Editing a minibinder against an SMI1/KNR4 family protein

The target was an SMI1/KNR4 family protein from Pseudomonadota: MTCYLFDQKSLPEGFQFPQSFLDVVGRDVLPDLQPWRFLCQSPKDADGWMLAVQRLYPTRKLVPFALWVGSDDVACFDGGGASDDPVVHYVHAYASAGWEDRGNVPNFGEWLKAATEQSASFKAQVDDQ

The starting binder was: SVELKAKILSKEIMRLRASDKEKVQEKLEKAKDLYEEAKREGAPEYLIGNLEVMIEFLEYWLE

In silico complex, binder last:
């Protein structure tokens, strides 16, 4: 399965995807992190969400990469620095300006750890029914 | 309220995929209706702006 990464012109100047992200999304099979869904599997989905975050929060230089399906949360890389391992923000879609920030983790590796734990808890609740 | 309806629509959009053109069209119509309702009721500027983005987003997915 080919992973779609944005055209360089769509990305904030100097932004680079961290290698940890590239290693994960370059796999033949993406990790099952339900309810998180990676955007890179669909160019149209990914470009739509890039348009949305750029319009909603134009001063934040966000690069969306995953959605919590059925929630308002979008996981975004911080595109405003020259880091090769950028901070990941949890952004509340369609919030009041200034209220969209739902927190952050230091990098993709920490996001993946958190997302894996969240996914395990989600799946455990479904099994306990 | 318009604010509650917009929040519900936002969550519906989070479940949506661009490939499901029929549902994308349905949500676009809801967004346009809600946008007009929001304007009639004098909703806060941020909410009207959010609905404009929803419309642009959904129109892009239909292109």
């Amino acid at each position: 399965m080919t992973c779609y990464l944005f055209d360089q012109k769509s990305l904030p100047e100097g932004f680079q995807f961290p290698q940890s992200f590239l290693d994960v999304v370059g796999r033949d099979v993406l990790p099952d992190l339900q309810p998180w869904r990676f955007l890179c599997q669909s160019p149209k989905d990914a470009d739509g969400w890039m348009l949305a975050v750029q319009r909603l929060y134009p001063t934040r230089k966000l690069v969306p990469f995953a959605l919590w399906v059925g929630s308002d949360d979008v996981a975004c890389f911080d595109g405003g620095g020259a880091s090769d391992d950028p901070v990941v923000h949890y952004v509340h879609a369609y919030a009041s300006a200034g209220w969209e920030d739902r927190g952050n983790v230091p990098n993709f590796g920490e996001w993946l750890k958190a997302a894996t734990e969240q996914s395990a808890s989600f799946k455990a609740q479904v099994d306990d029914q | 309220s318009v604010e509650l309806k917009a929040k519900i629509l936002s969550k519906e959009i989070m479940r949506l995929r661009a490939s499901d053109k029929e549902k994308v069209q349905e949500k676009l119509e809801k967004a346009k209706d809600l946008y007009e309702e929001a304007k009639r009721e004098g909703a806060p500027e941020y909410l009207i702006g959010n609905l404009e983005v929803m419309i642009e987003f959904l129109e892009y997915w239909l292109e």

Nothing was tested at the bench, and all structures and effects on binding are a model's predictions.

The first mutant was K11→A + E56→G + F57→W + E63→D. On the target, D72 had touched K11, R55 had formed a salt bridge with E56, G48, W49 and A52 had supported F57, and K44 had hydrogen-bonded to the E63 backbone. The modelled interaction got much weaker. No reliable complex emerged, perhaps because of the lost salt bridge or the larger ring.

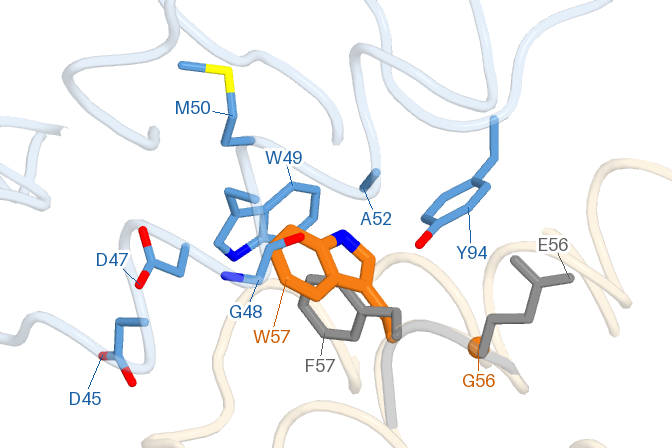
F57→W and E56→G overlaid on the earlier pose near target G48, W49 and A52, with old side chains gray, new ones orange and target residues blue. Throughout, dashed lines are the polar contacts of just the one model drawn; the text goes by what most predictions agree on, which may be fewer bonds.

S10→A removed a hydroxyl from a residue that hydrogen-bonded to target D72 and touched Y94. The edit was predicted to be neutral and was not kept. Alanine still met target Y94, suggesting that the hydrogen bond added little.

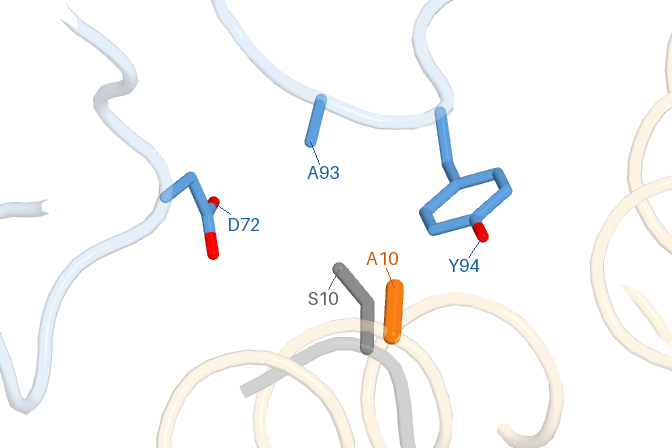
S10→A beside target D72, A93 and Y94.

Y60→T replaced a tyrosine that lay along target K44, D47 and G48, hydrogen-bonding to K44 and D47. This mutant was predicted to bind more weakly. Threonine only grazed target K44 and L51, and was probably too short to cover this stretch of helix.

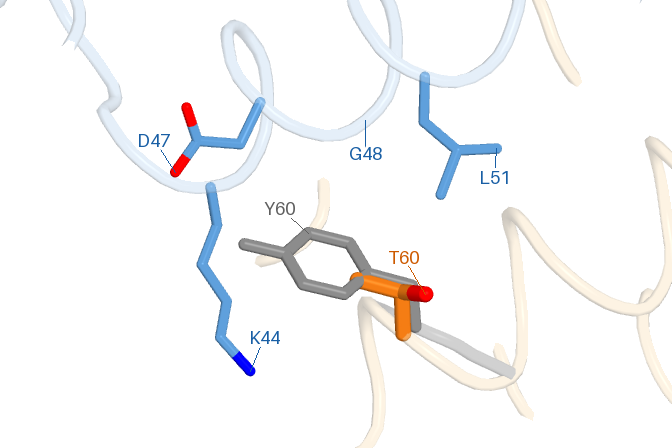
Y60→T beside target K44, D47, G48 and L51.

A18→V changed a loop residue that touched target K44 and bonded through its backbone to D45. It was predicted to impair binding. Valine still met target K44, but the D45 bond and some contacts elsewhere disappeared. Its branched side chain may have shifted the loop.

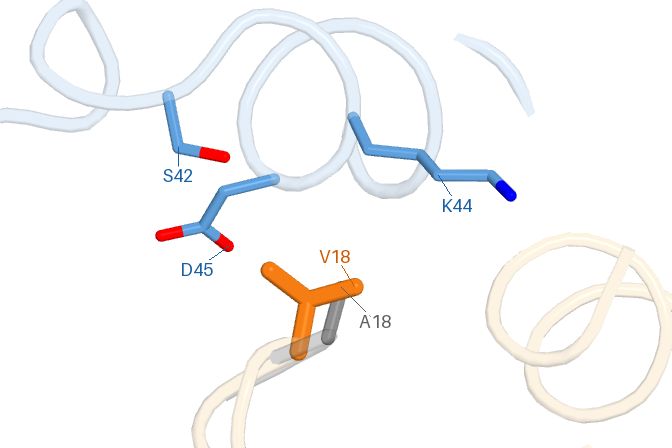
A18→V beside target S42, K44 and D45.

K11→L + A18→I + V53→I + F57→Y altered the contacts with target D72, K44, D45, G48 and W49, along with a valine nestled among target A52, R55, L56 and Y94. The set was predicted to be strongly deleterious. The binder could not be placed reliably; added bulk at 18, 53 or 57 was a plausible cause.

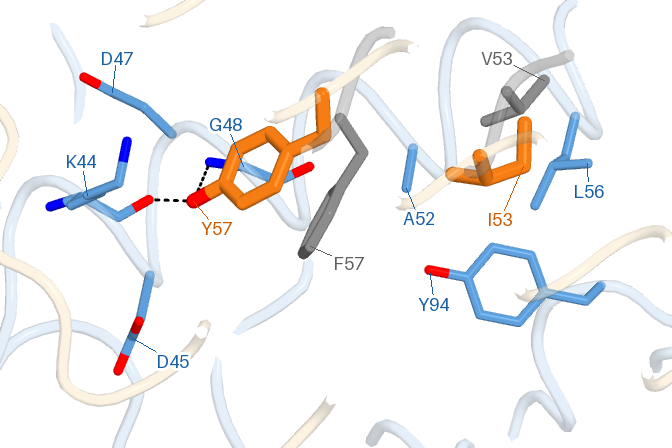
F57→Y and V53→I near target G48, A52, L56 and Y94.

N50→D changed an asparagine that rested on target Y94 and hydrogen-bonded to its backbone. The modelled interaction got weaker. Aspartate kept the contact but lost the bond, probably because a carboxylate cannot donate a hydrogen to a backbone carbonyl as an amide can.

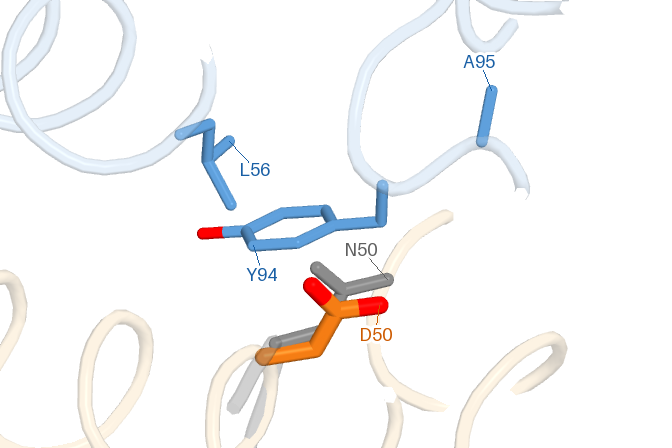
N50→D beside target L56, Y94 and A95.

F57→L replaced the ring lying against target G48, W49 and A52. Predicted to bind more tightly, this mutant became the incumbent. Leucine retained target G48 and W49, binder W61 reached W49, and the binder's L16 backbone bonded to target R37, although some other contacts were lost. A smaller side chain may have let the helices settle together better.

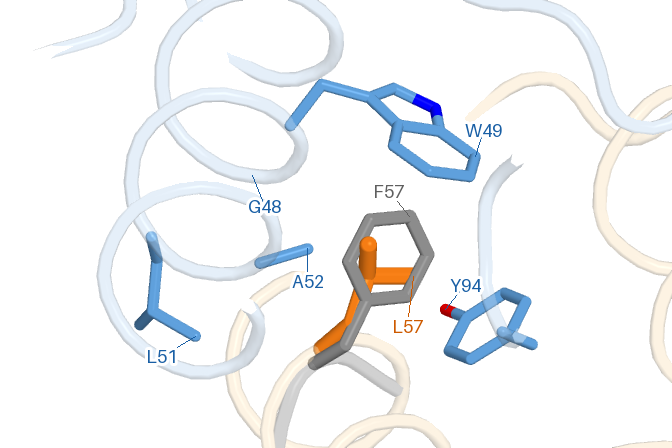
F57→L beside target G48, W49, A52 and Y94.

Y60→Q, made with L57 in place, exchanged the ring covering target K44, D47 and G48 for a flexible amide. It was predicted to impair binding severely. No dependable pose remained, which, with the threonine result, suggested that this site needed tyrosine's broad surface.

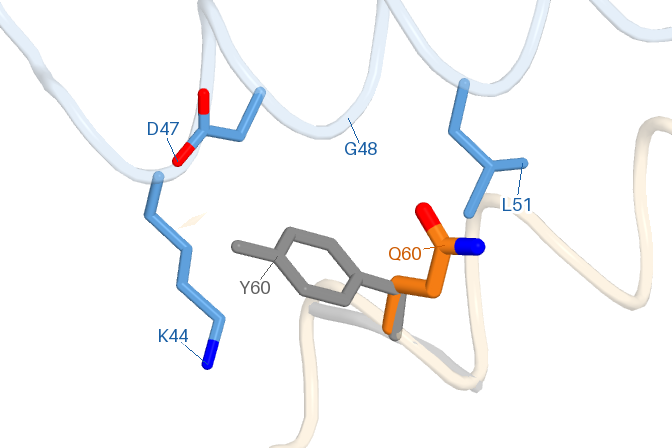
Y60→Q overlaid on the earlier pose near target K44, D47 and G48.

In Y46→D + E52→L + Y60→H + E63→W, the old residues had respectively touched target A95 and S96, grazed R55, covered K44, D47 and G48, and bonded to K44. Predicted binding was far weaker. The new aspartate hydrogen-bonded to target S96 and tryptophan kept the backbone bond, but leucine made no lasting contact and histidine only skimmed its site. Binder N50 also lost a bond to target A95. Poor coverage at 60 probably contributed.

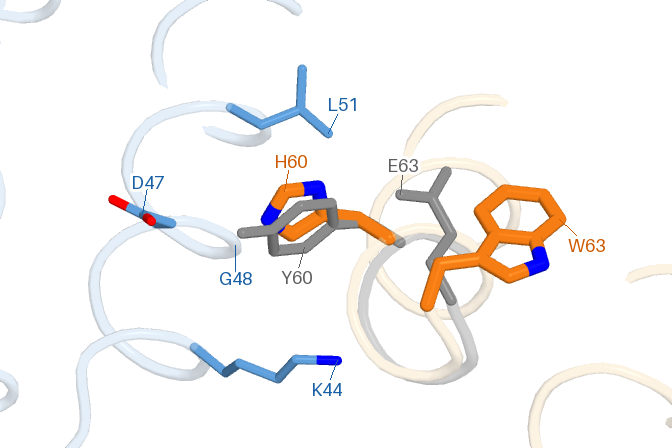
Y60→H and E63→W near target K44, D47, G48 and L51.

L16→H + R17→H + M54→V + E56→T changed the loop residues at target R37, a methionine against Y94 and the salt bridge to R55. The modelled interaction weakened sharply. Without a trustworthy pose, the loop changes could not be separated from the shortening of side chains at 54 and 56.

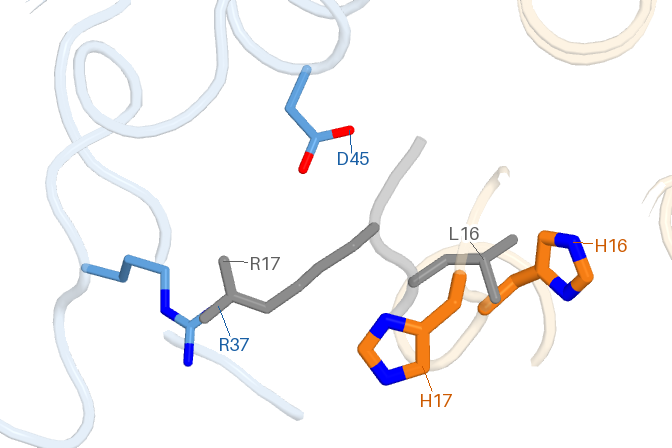
R17→H and L16→H near target R37 and D45.

S10→A + E45→K + G49→H + L57→Q changed the serine at target D72 and Y94, two residues without stable target contacts, and the leucine against G48 and W49. The combination was predicted to be beneficial, and all four edits passed into the new incumbent. Binder H49 lay against target R55 and bonded to its backbone, while Q57 kept leucine's contacts and hydrogen-bonded to target Y94 and the G48 backbone. Binder Y60 regained its bond to target D47. Since K45 stayed clear of the target and S10→A had been neutral alone, 49 and 57 were the likelier contributors, though neither was isolated.

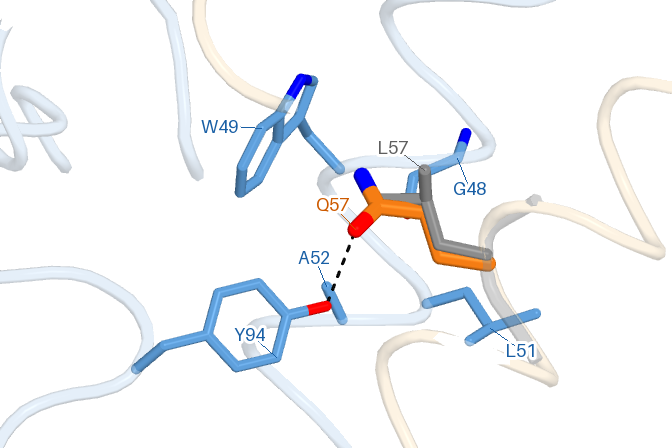
L57→Q beside target G48, W49, A52 and Y94.

K7→L + A18→N + N50→G + Y60→H replaced a lysine outside the interface and residues bonded to target D45, the Y94 and A95 backbone, and K44 and D47. This mutant was predicted to bind much more weakly. It had no credible pose, consistent with earlier single-edit losses at 18, 50 and 60.

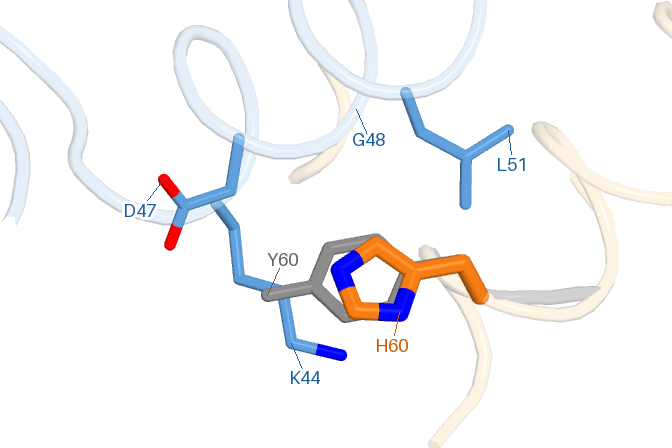
Y60→H overlaid on the earlier pose near target K44, D47, G48 and L51.

R17→E + N50→F + V53→T + Y60→F reversed a positive charge beside target R37 and changed the residues at target Y94 and A95, A52 and L56, and K44 and D47. It was predicted to be highly deleterious, and the binder's placement became uncertain. Any relief of charge repulsion was presumably outweighed by removing hydrogen-bonding groups at 50 and 60 or putting a hydroxyl in a largely nonpolar site.

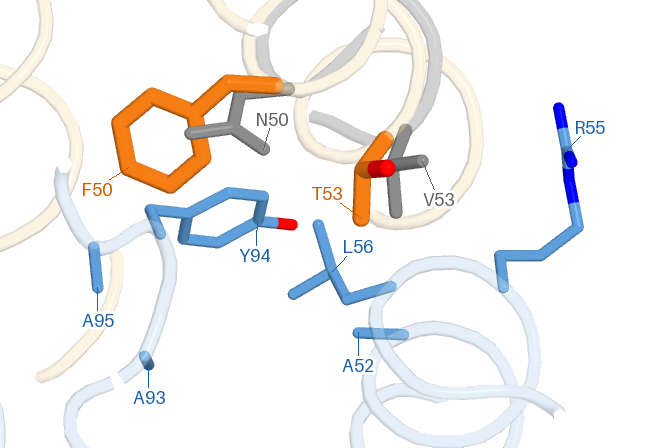
V53→T and N50→F overlaid on the earlier pose near target A52, L56, Y94 and A95.

L62→Y changed a residue with no persistent target contact. Predicted binding was essentially unchanged, and the incumbent stayed. Tyrosine also remained off the interface, which probably explained the indifference despite small shifts elsewhere.

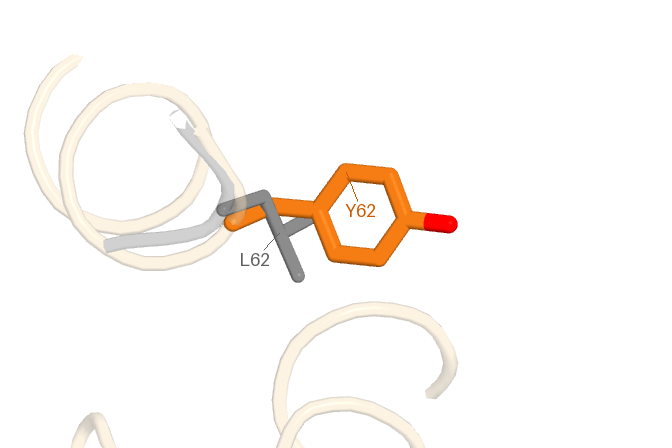
L62→Y, with no target residue near enough to be drawn.

M14→N + Q57→F + W61→L + E63→Q replaced a methionine tucked among target W49, L67 and S71 through V74, the glutamine bonded to G48 and Y94, a tryptophan spanning K44, D45, G48 and W49, and the terminal residue at K44. The edits were predicted to impair binding. Asparagine bonded to the backbone of target G70 and S71 but left the hydrophobic pocket, phenylalanine lost glutamine's bonds, and leucine reached only K44. The backbone bond at 63 survived. The new polar contacts apparently could not offset these losses.

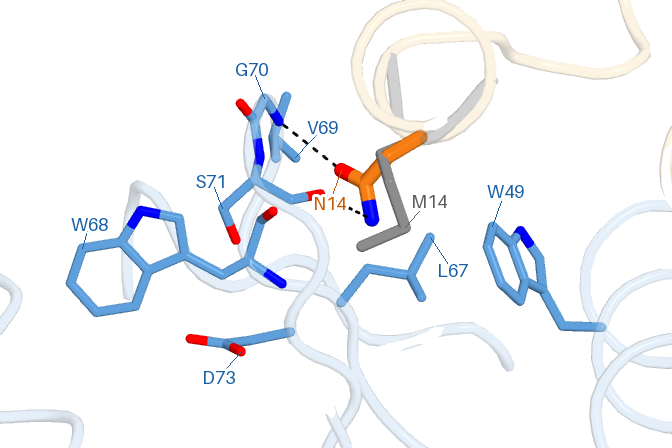
M14→N beside target W49, L67, G70 and S71.

K11→Q + I13→R + L16→D + E63→Y changed residues that met target D72, W49, R37 and K44, respectively. The modelled interaction became far weaker. Arginine formed a salt bridge with target D72, but the R37 bond vanished and binder M14 lost target W49, L67 and S71. Dislodging that methionine may have cost more than the salt bridge returned.

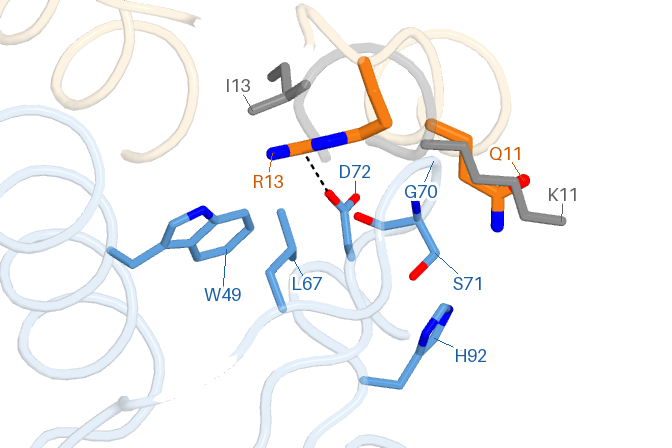
I13→R and K11→Q near target W49, S71, D72 and H92.

R17→M + H49→G + V53→L + E63→D altered the contacts with target R37, the R55 backbone, the patch around L56 and Y94, and K44. Much weaker binding was predicted. Methionine, leucine and aspartate kept their predecessors' partners, whereas glycine lost target R55. That loss, glycine's flexibility within a helix or crowding at 53 could each have contributed.

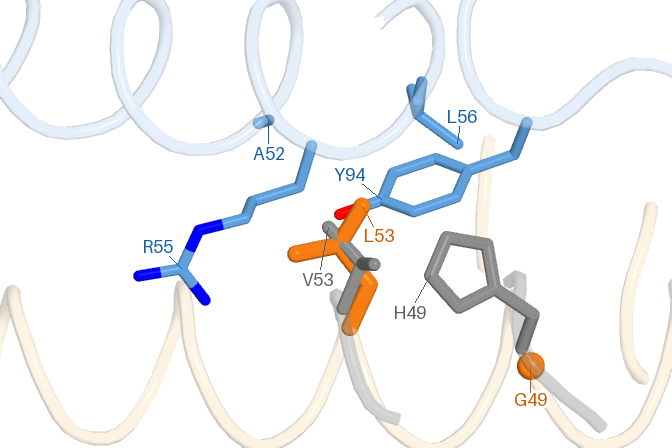
V53→L and H49→G near target A52, R55, L56 and Y94.

The best design carried S10→A + E45→K + G49→H + F57→Q, with 57 reached by way of leucine. It had a confidently modelled interface and was predicted to bind much more tightly than the start: SVELKAKILAKEIMRLRASDKEKVQEKLEKAKDLYEEAKREGAPKYLIHNLEVMIEQLEYWLE

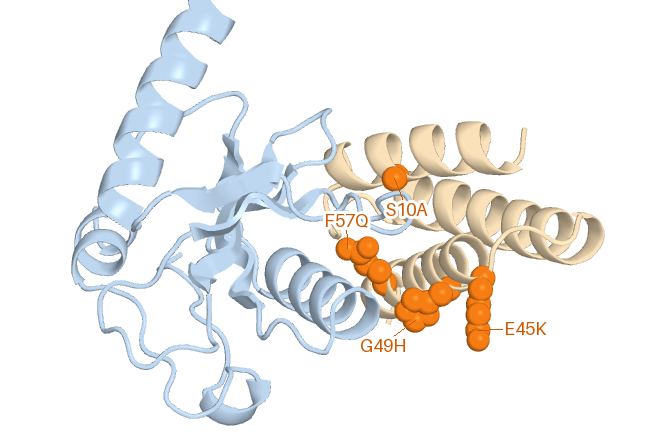
The final complex, with the target pale blue, the binder pale orange and side chains that differ from the start as orange spheres.

The predictions favored a binder that covered the target helix from K44 to W49 with large aromatics: tyrosine at 60 and, on less direct evidence, tryptophan at 61. Next to them, position 57 did better with leucine than phenylalanine, and the best design had a hydrogen-bonding glutamine there. Around target R55, L56 and Y94, the favored binder residues were a hydrogen-bond donor at 50, valine at 53, histidine at 49 and methionine at 54, with E56 pairing with R55. Binder M14 supplied a long nonpolar side chain for the target's W49 and L67 pocket. Support for 14, 49, 53, 54 and 56 came only from contacts and combined edits.

The predictions argued against shrinking 60, putting a carboxylate at 50 or enlarging A18 and, more tentatively, against larger rings at 57 or anything that drew M14 from its pocket. Positions 10 and 62 tolerated the single edits tried.